The target is an Mrr-like N-terminal domain-containing restriction system protein from the TACK group, and the sequence used may be one domain of it. The binder is a 94-residue minibinder.

Target sequence: MSEIVTKTLYDLLRDPEYGSIYAEILKFCREPKTKDEIERFVLEDLKATYEKTKVWPAYFIWELEKAGGLRWEGKWKTTEMGLKLIS

Starting binder sequence: GVTKKDVFNAFKKLVRKNLPEKDAKKIIAKLERERRKVGANPAAHQIFGFLMSLIPDNPKSEKLAKALKAAMDAAQKAGGSLRDFYLALRKAAQ

The site centres on the target's aromatic Trp56, Tyr59 and Trp62, flanked by Lys35 and Glu65. The binder meets it mainly with helices 3 and 4. All structures and binding effects are computational predictions, with no experimental measurement behind them.

Step 1 introduces Val38Ser and Phe48Met, under which the predicted affinity rises. The binder's loop residue 38 gives up its packing on target Trp56. In helix 3, Phe48 lay against target Tyr59 and Trp62, whereas Met48 keeps only Tyr59. Hydrogen bonds appear elsewhere, from binder His45 to target Tyr18, Gln46 to the Thr53 backbone, and Gln76 to Tyr59. Flexible methionine may let the helices settle differently, but the substitutions' effects cannot be separated. Both are carried forward.

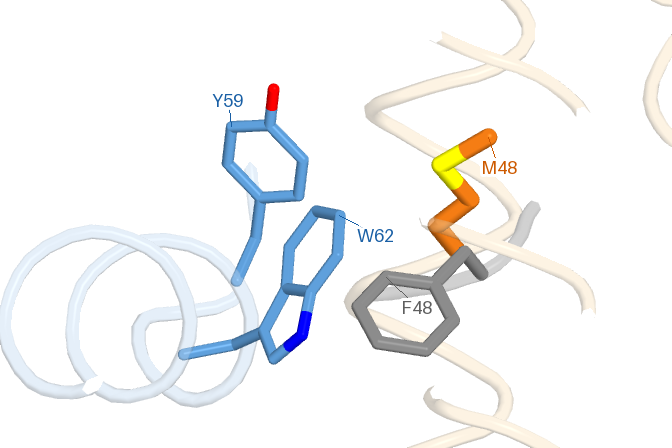
Phe48Met beside target Tyr59 and Trp62, with the old side chain gray, the new one orange and target residues blue. Dashes in these pictures mark polar contacts in a single prediction; the text counts only contacts that most of the models share.

Step 2 makes Gly39Ser and Met52Leu, and the modelled hold on the target tightens. Loop position 39 has no stable target contact before or after. In helix 3, Leu52 retains methionine's backbone hydrogen bond to target Lys35 and adds packing against Ala58 and Trp62. A compact, branched hydrophobe plausibly fits this spot well, although Ser39 may also contribute. Both are kept.

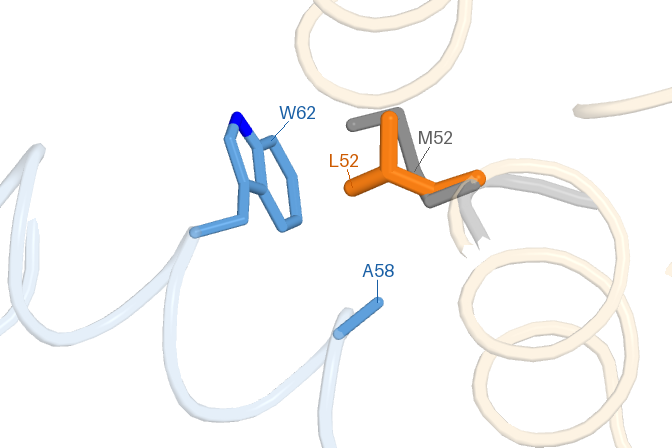
Met52Leu beside target Ala58 and Trp62.

With Asn58Asp in step 3, the binder is predicted to hold the target about as firmly as before. Neither side chain at this loop position makes lasting contact with the target, so the added charge probably has little to act on. The running best is unchanged.

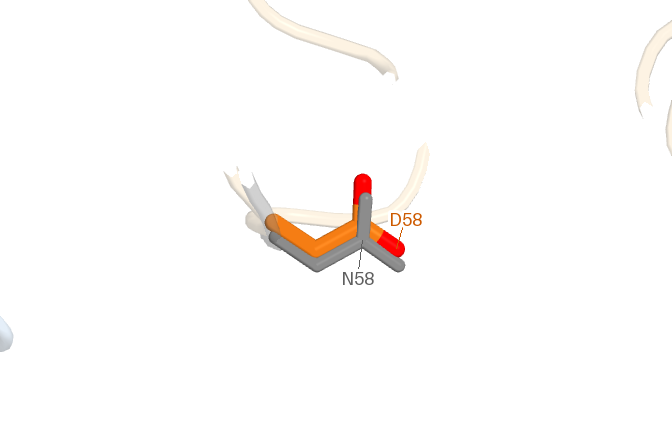
Asn58Asp, with no target residue near enough to draw.

Step 4 pairs Phe50Leu with Leu52Phe, which by the model's reckoning gives a far weaker binder than the running best. The variant has no reliable docked position, so its contacts cannot be read. The swap in helix 3 removes the ring that rested on target Trp56 and puts a larger residue where leucine met Ala58 and Trp62. Either could upset the fit, and neither is kept.

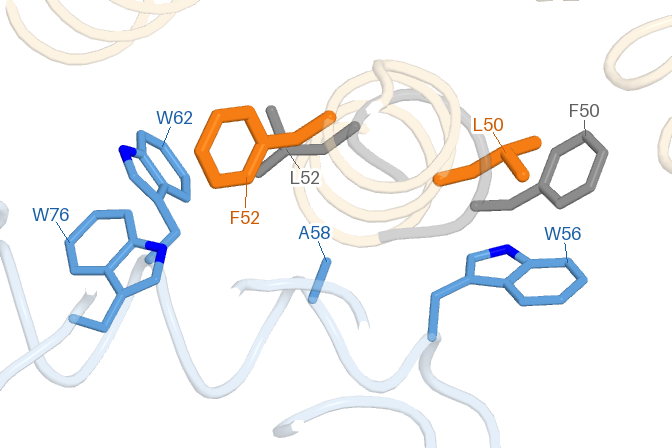
Leu52Phe and Phe50Leu with target Trp56, Ala58, Trp62 and Trp76.

Under Gly49Ser and Phe50Gly in step 5, the computed affinity falls sharply. The model cannot place the binder with confidence. Gly49 only grazed target Trp56, Ala58 and Tyr59, and there may be little room for a side chain there. Glycine at 50 removes the ring facing Trp56 and may also destabilise helix 3. The pair is discarded.

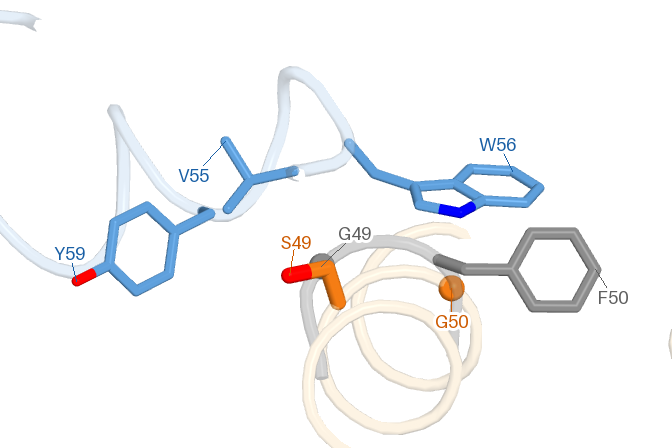
Gly49Ser and Phe50Gly with target Val55, Trp56 and Tyr59.

Step 6 combines Lys25Glu and Met48Tyr, and the predicted hold becomes much looser. No dependable binding mode emerges. Lys25, in helix 2, had no persistent target contact, while Met48 lay against target Tyr59. Tyrosine's rigid ring and hydroxyl may be hard to accommodate there, though the charge reversal could also matter. Neither is retained.

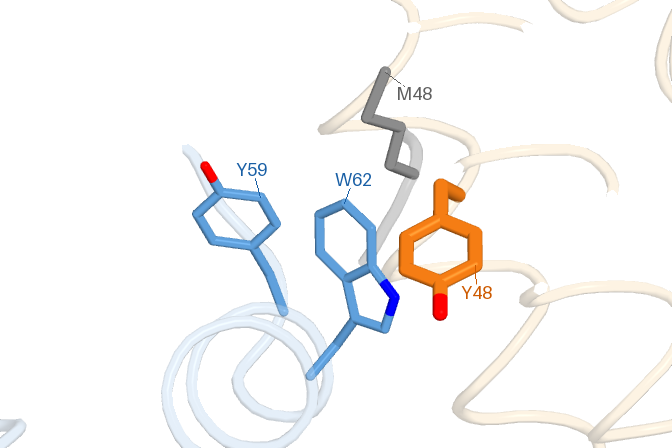
Met48Tyr beside target Tyr59 and Trp62.

With Met48Tyr and Asp73Ala in step 7, the binder is expected to hold the target far less firmly. Its placement is again uncertain. Besides replacing the methionine against target Tyr59, this variant removes the helix 4 carboxylate that formed a salt bridge with target Lys66. The two possible costs cannot be told apart, and the running best stands.

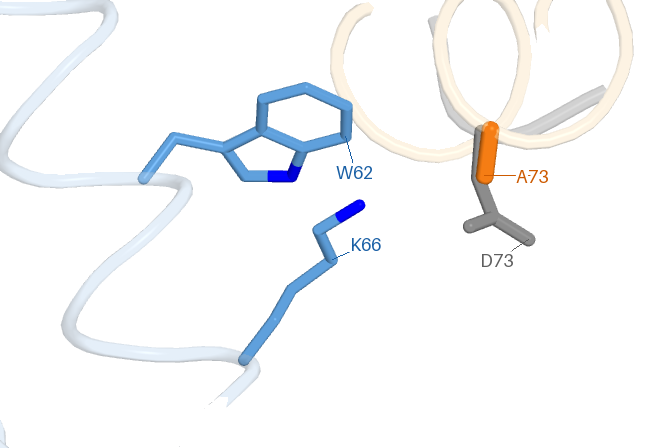
Asp73Ala, overlaid on the earlier pose, with target Trp62 and Lys66.

In step 8, the model rates the Asp23Glu and Met48Tyr variant a far weaker binder than the running best. It finds no convincing arrangement for the complex. Asp23Glu is a conservative substitution at a helix 2 position without regular target contact, so suspicion falls on Tyr48. The starting design docked with phenylalanine here, which suggests that the hydroxyl may be the difficulty. Both are dropped.

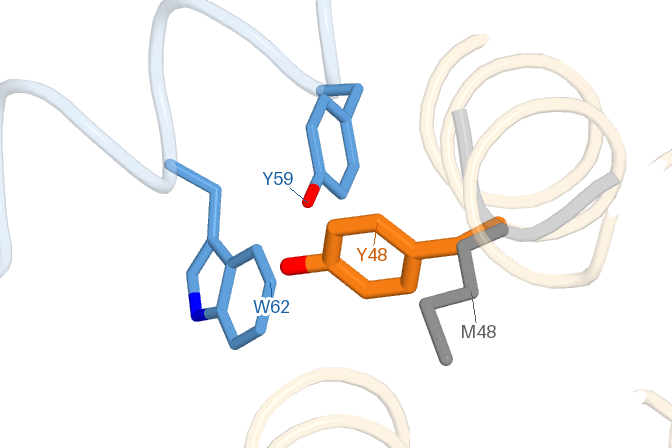
Met48Tyr, overlaid on the earlier pose, with target Tyr59 and Trp62.

Under Leu52Arg and Lys69Leu in step 9, the predicted affinity drops steeply. The variant cannot be docked reliably. Arginine brings a positive charge to leucine's nonpolar contact with target Ala58 and Trp62, close to the like-charged Lys35. In helix 4, Lys69 lay along Trp62 and paired with target Glu65, a salt bridge leucine cannot form. Both are plausible costs, and neither substitution is kept.

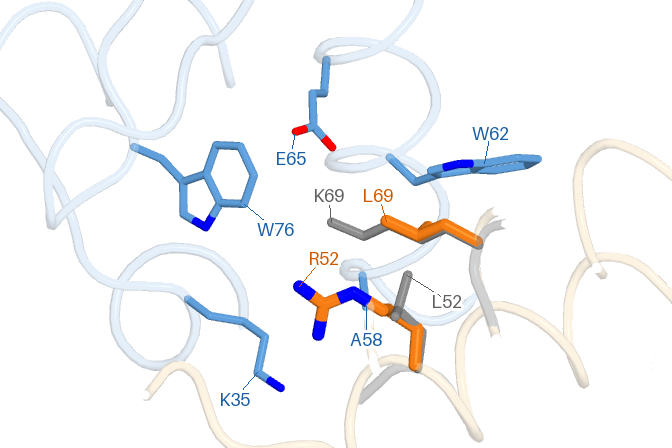
Leu52Arg and Lys69Leu, overlaid on the earlier pose, with target Lys35, Ala58, Trp62, Glu65 and Trp76.

Step 10 makes Leu52Phe and Leu54Val, and the computed hold is much looser. The binder's position is unresolved. Leu54 only brushed target Lys35, although valine is less suited to a helix. Since Phe52 has now accompanied a large loss with different partners, the space by target Ala58 and Trp62 may be too tight for a ring. The running best remains.

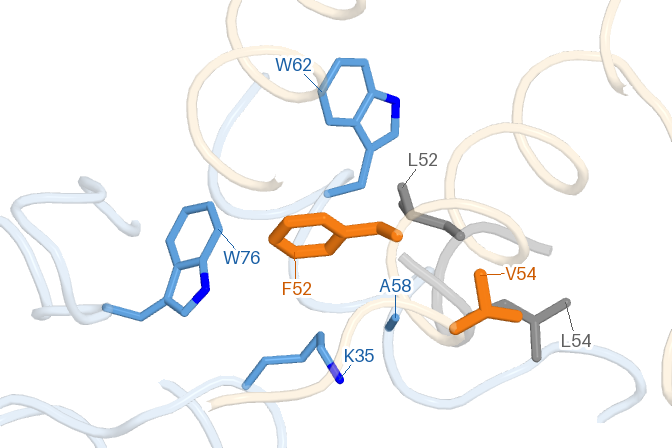
Leu52Phe and Leu54Val with target Lys35, Ala58, Trp62 and Trp76.

With Leu52Lys and Gln76Leu in step 11, the modelled binder holds the target far less firmly. No trustworthy complex is obtained. Lysine, like arginine, places a charge where Leu52 made hydrophobic contact. Gln76, in helix 4, rested on target Trp62 and hydrogen-bonded to Tyr59, Glu63 and Lys66, and a leucine side chain cannot make such bonds. Either may explain the loss, and both are set aside.

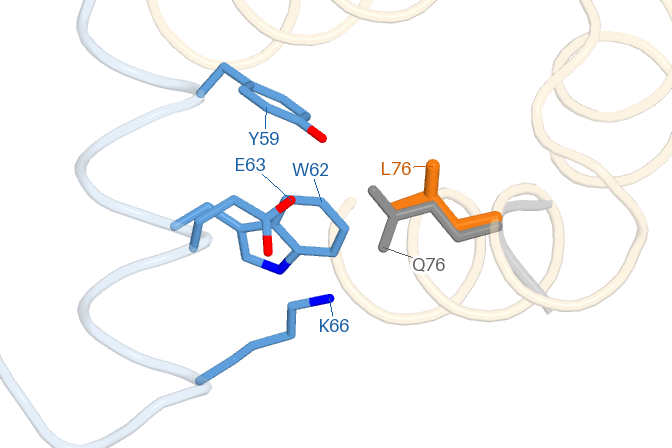
Gln76Leu, overlaid on the earlier pose, with target Tyr59, Trp62, Glu63 and Lys66.

Step 12 introduces Lys69Arg and Lys77Asn, giving a weaker binder than the running best by the model's reckoning. Arg69 preserves both the packing on target Trp62 and the salt bridge with Glu65. Position 77, also in helix 4, goes from no stable contact to a glancing one with target Ile4. Binder Gln76 loses its hydrogen bond to target Glu63, but these small shifts do not clearly explain the result. Neither substitution is kept.

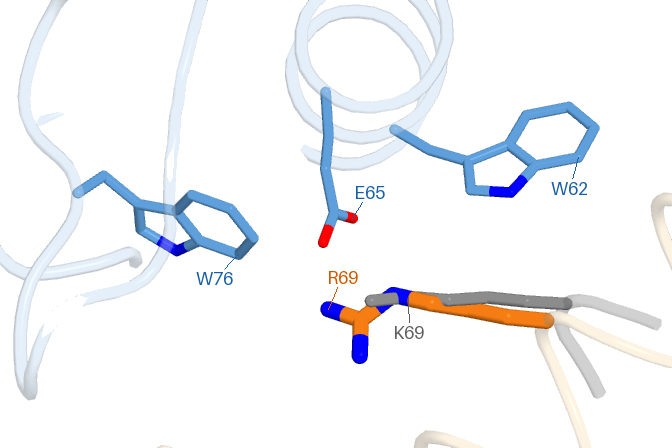
Lys69Arg with target Trp62, Glu65 and Trp76.

Under Gln46Met and Leu52His in step 13, the expected affinity falls greatly. The docking is too uncertain to interpret. Gln46, in helix 3, hydrogen-bonded to the backbone of target Thr53 and lay against Val55, and methionine lacks its amide group. Histidine puts a polar ring where leucine met Ala58 and Trp62. Either could be responsible, and the running best is unchanged.

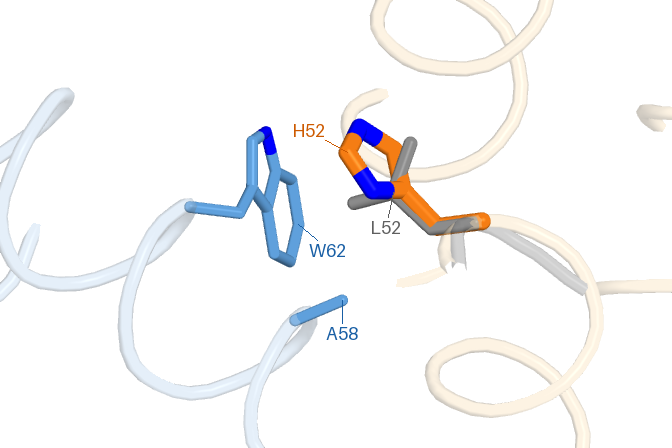
Leu52His, overlaid on the earlier pose, with target Ala58 and Trp62.

Step 14 makes Met72Phe alone, and the predicted hold tightens. Met72, in helix 4, touched only target Trp62, whereas Phe72 packs against both Tyr59 and Trp62. Binder Met48 and Asp73 also gain packing on Trp62, and Asp57 on target Trp76. The binder's Ser53 loses its backbone hydrogen bond to Lys35, Asp73 its salt bridge with Lys66, and Gln76 its hydrogen bond to Tyr59. Broader packing across the aromatic patch appears to outweigh these polar losses. Phe72 is carried forward.

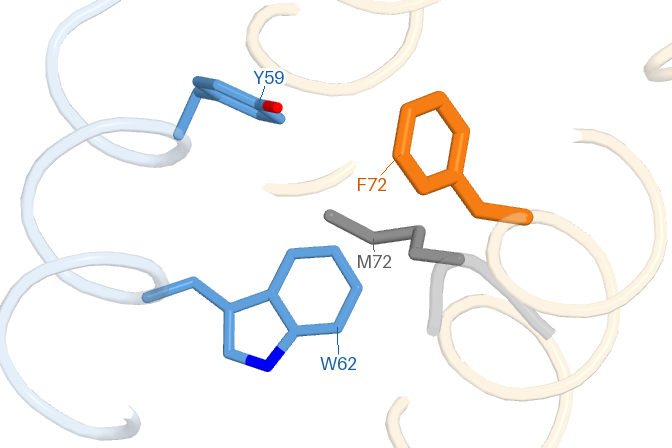
Met72Phe beside target Tyr59 and Trp62.

With Leu19Ala and Met48Tyr in step 15, the binder is computed to hold the target far less firmly. It has no well-defined placement. Leu19, in a loop, made no lasting target contact, though shortening it could affect the binder's own fold. Met48 by now packs against both target Tyr59 and Trp62, and its replacement by tyrosine is again the likelier cause. Both substitutions are discarded.

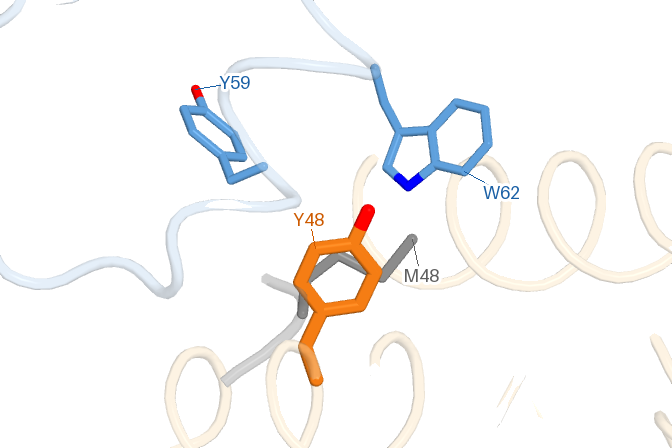
Met48Tyr beside target Tyr59 and Trp62.

In step 16, the model makes the Phe50Asn variant a weaker binder than the running best. Phe50 packed against target Trp56, which the small, polar asparagine scarcely reaches, and binder Lys37 loses its packing on that ring too. Binder Ser53 gains hydrogen bonds to target Lys35 and Glu39, but these apparently do not make up for uncovering the tryptophan. Phe50 is retained.

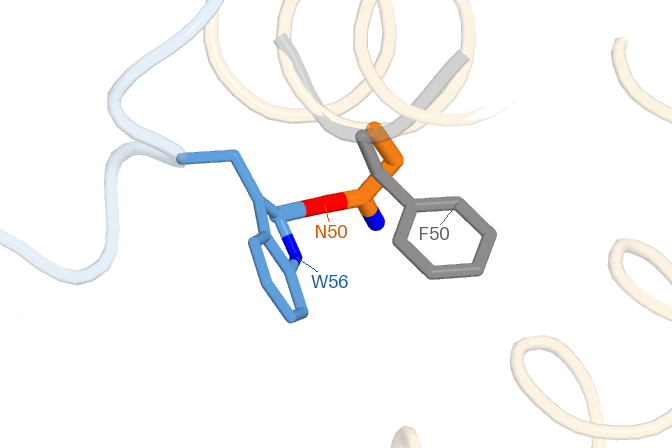
Phe50Asn beside target Trp56.

The best design overall is that of step 14, which carries Val38Ser, Gly39Ser, Phe48Met, Met52Leu and Met72Phe. It is predicted to bind far better than the starting design, with a confidently modelled interface.

Final binder sequence: GVTKKDVFNAFKKLVRKNLPEKDAKKIIAKLERERRKSSANPAAHQIMGFLLSLIPDNPKSEKLAKALKAAFDAAQKAGGSLRDFYLALRKAAQ

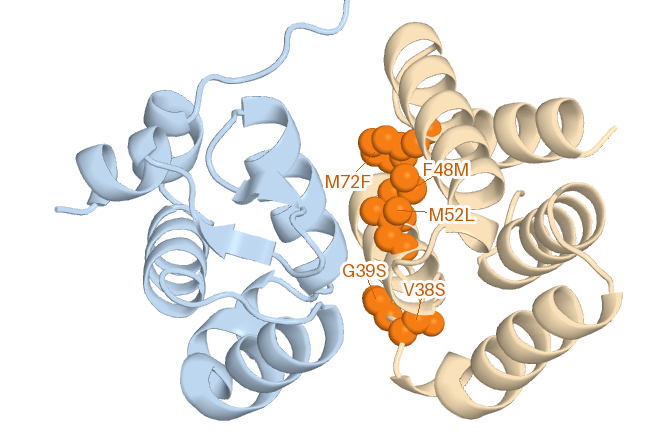
The final complex, with the target pale blue, the binder pale orange and side chains that differ from the start as orange spheres.

The predictions favor a binder that covers the target's aromatic residues with well-fitted hydrophobic side chains. The clearest evidence comes from single substitutions, which support phenylalanine at binder position 72, across target Tyr59 and Trp62, and at 50, against Trp56. Substitutions made in pairs point to flexible methionine at 48, beside Tyr59 and Trp62, and compact leucine at 52, against Ala58 and Trp62. Around this core, the preferred design keeps Lys69 along Trp62, backbone hydrogen bonds from positions 52 and 55 to target Lys35, and polar side chains that hydrogen-bond at the rim: His45 to Tyr18, Gln46 to the Thr53 backbone and Asp57 to Trp76.

The predictions argue against giving up the ring at 50, placing tyrosine at 48, or placing a ring or a positive charge at 52. The warnings at 48 and 52 rest on recurring losses in paired substitutions, as none of those residues is tested alone.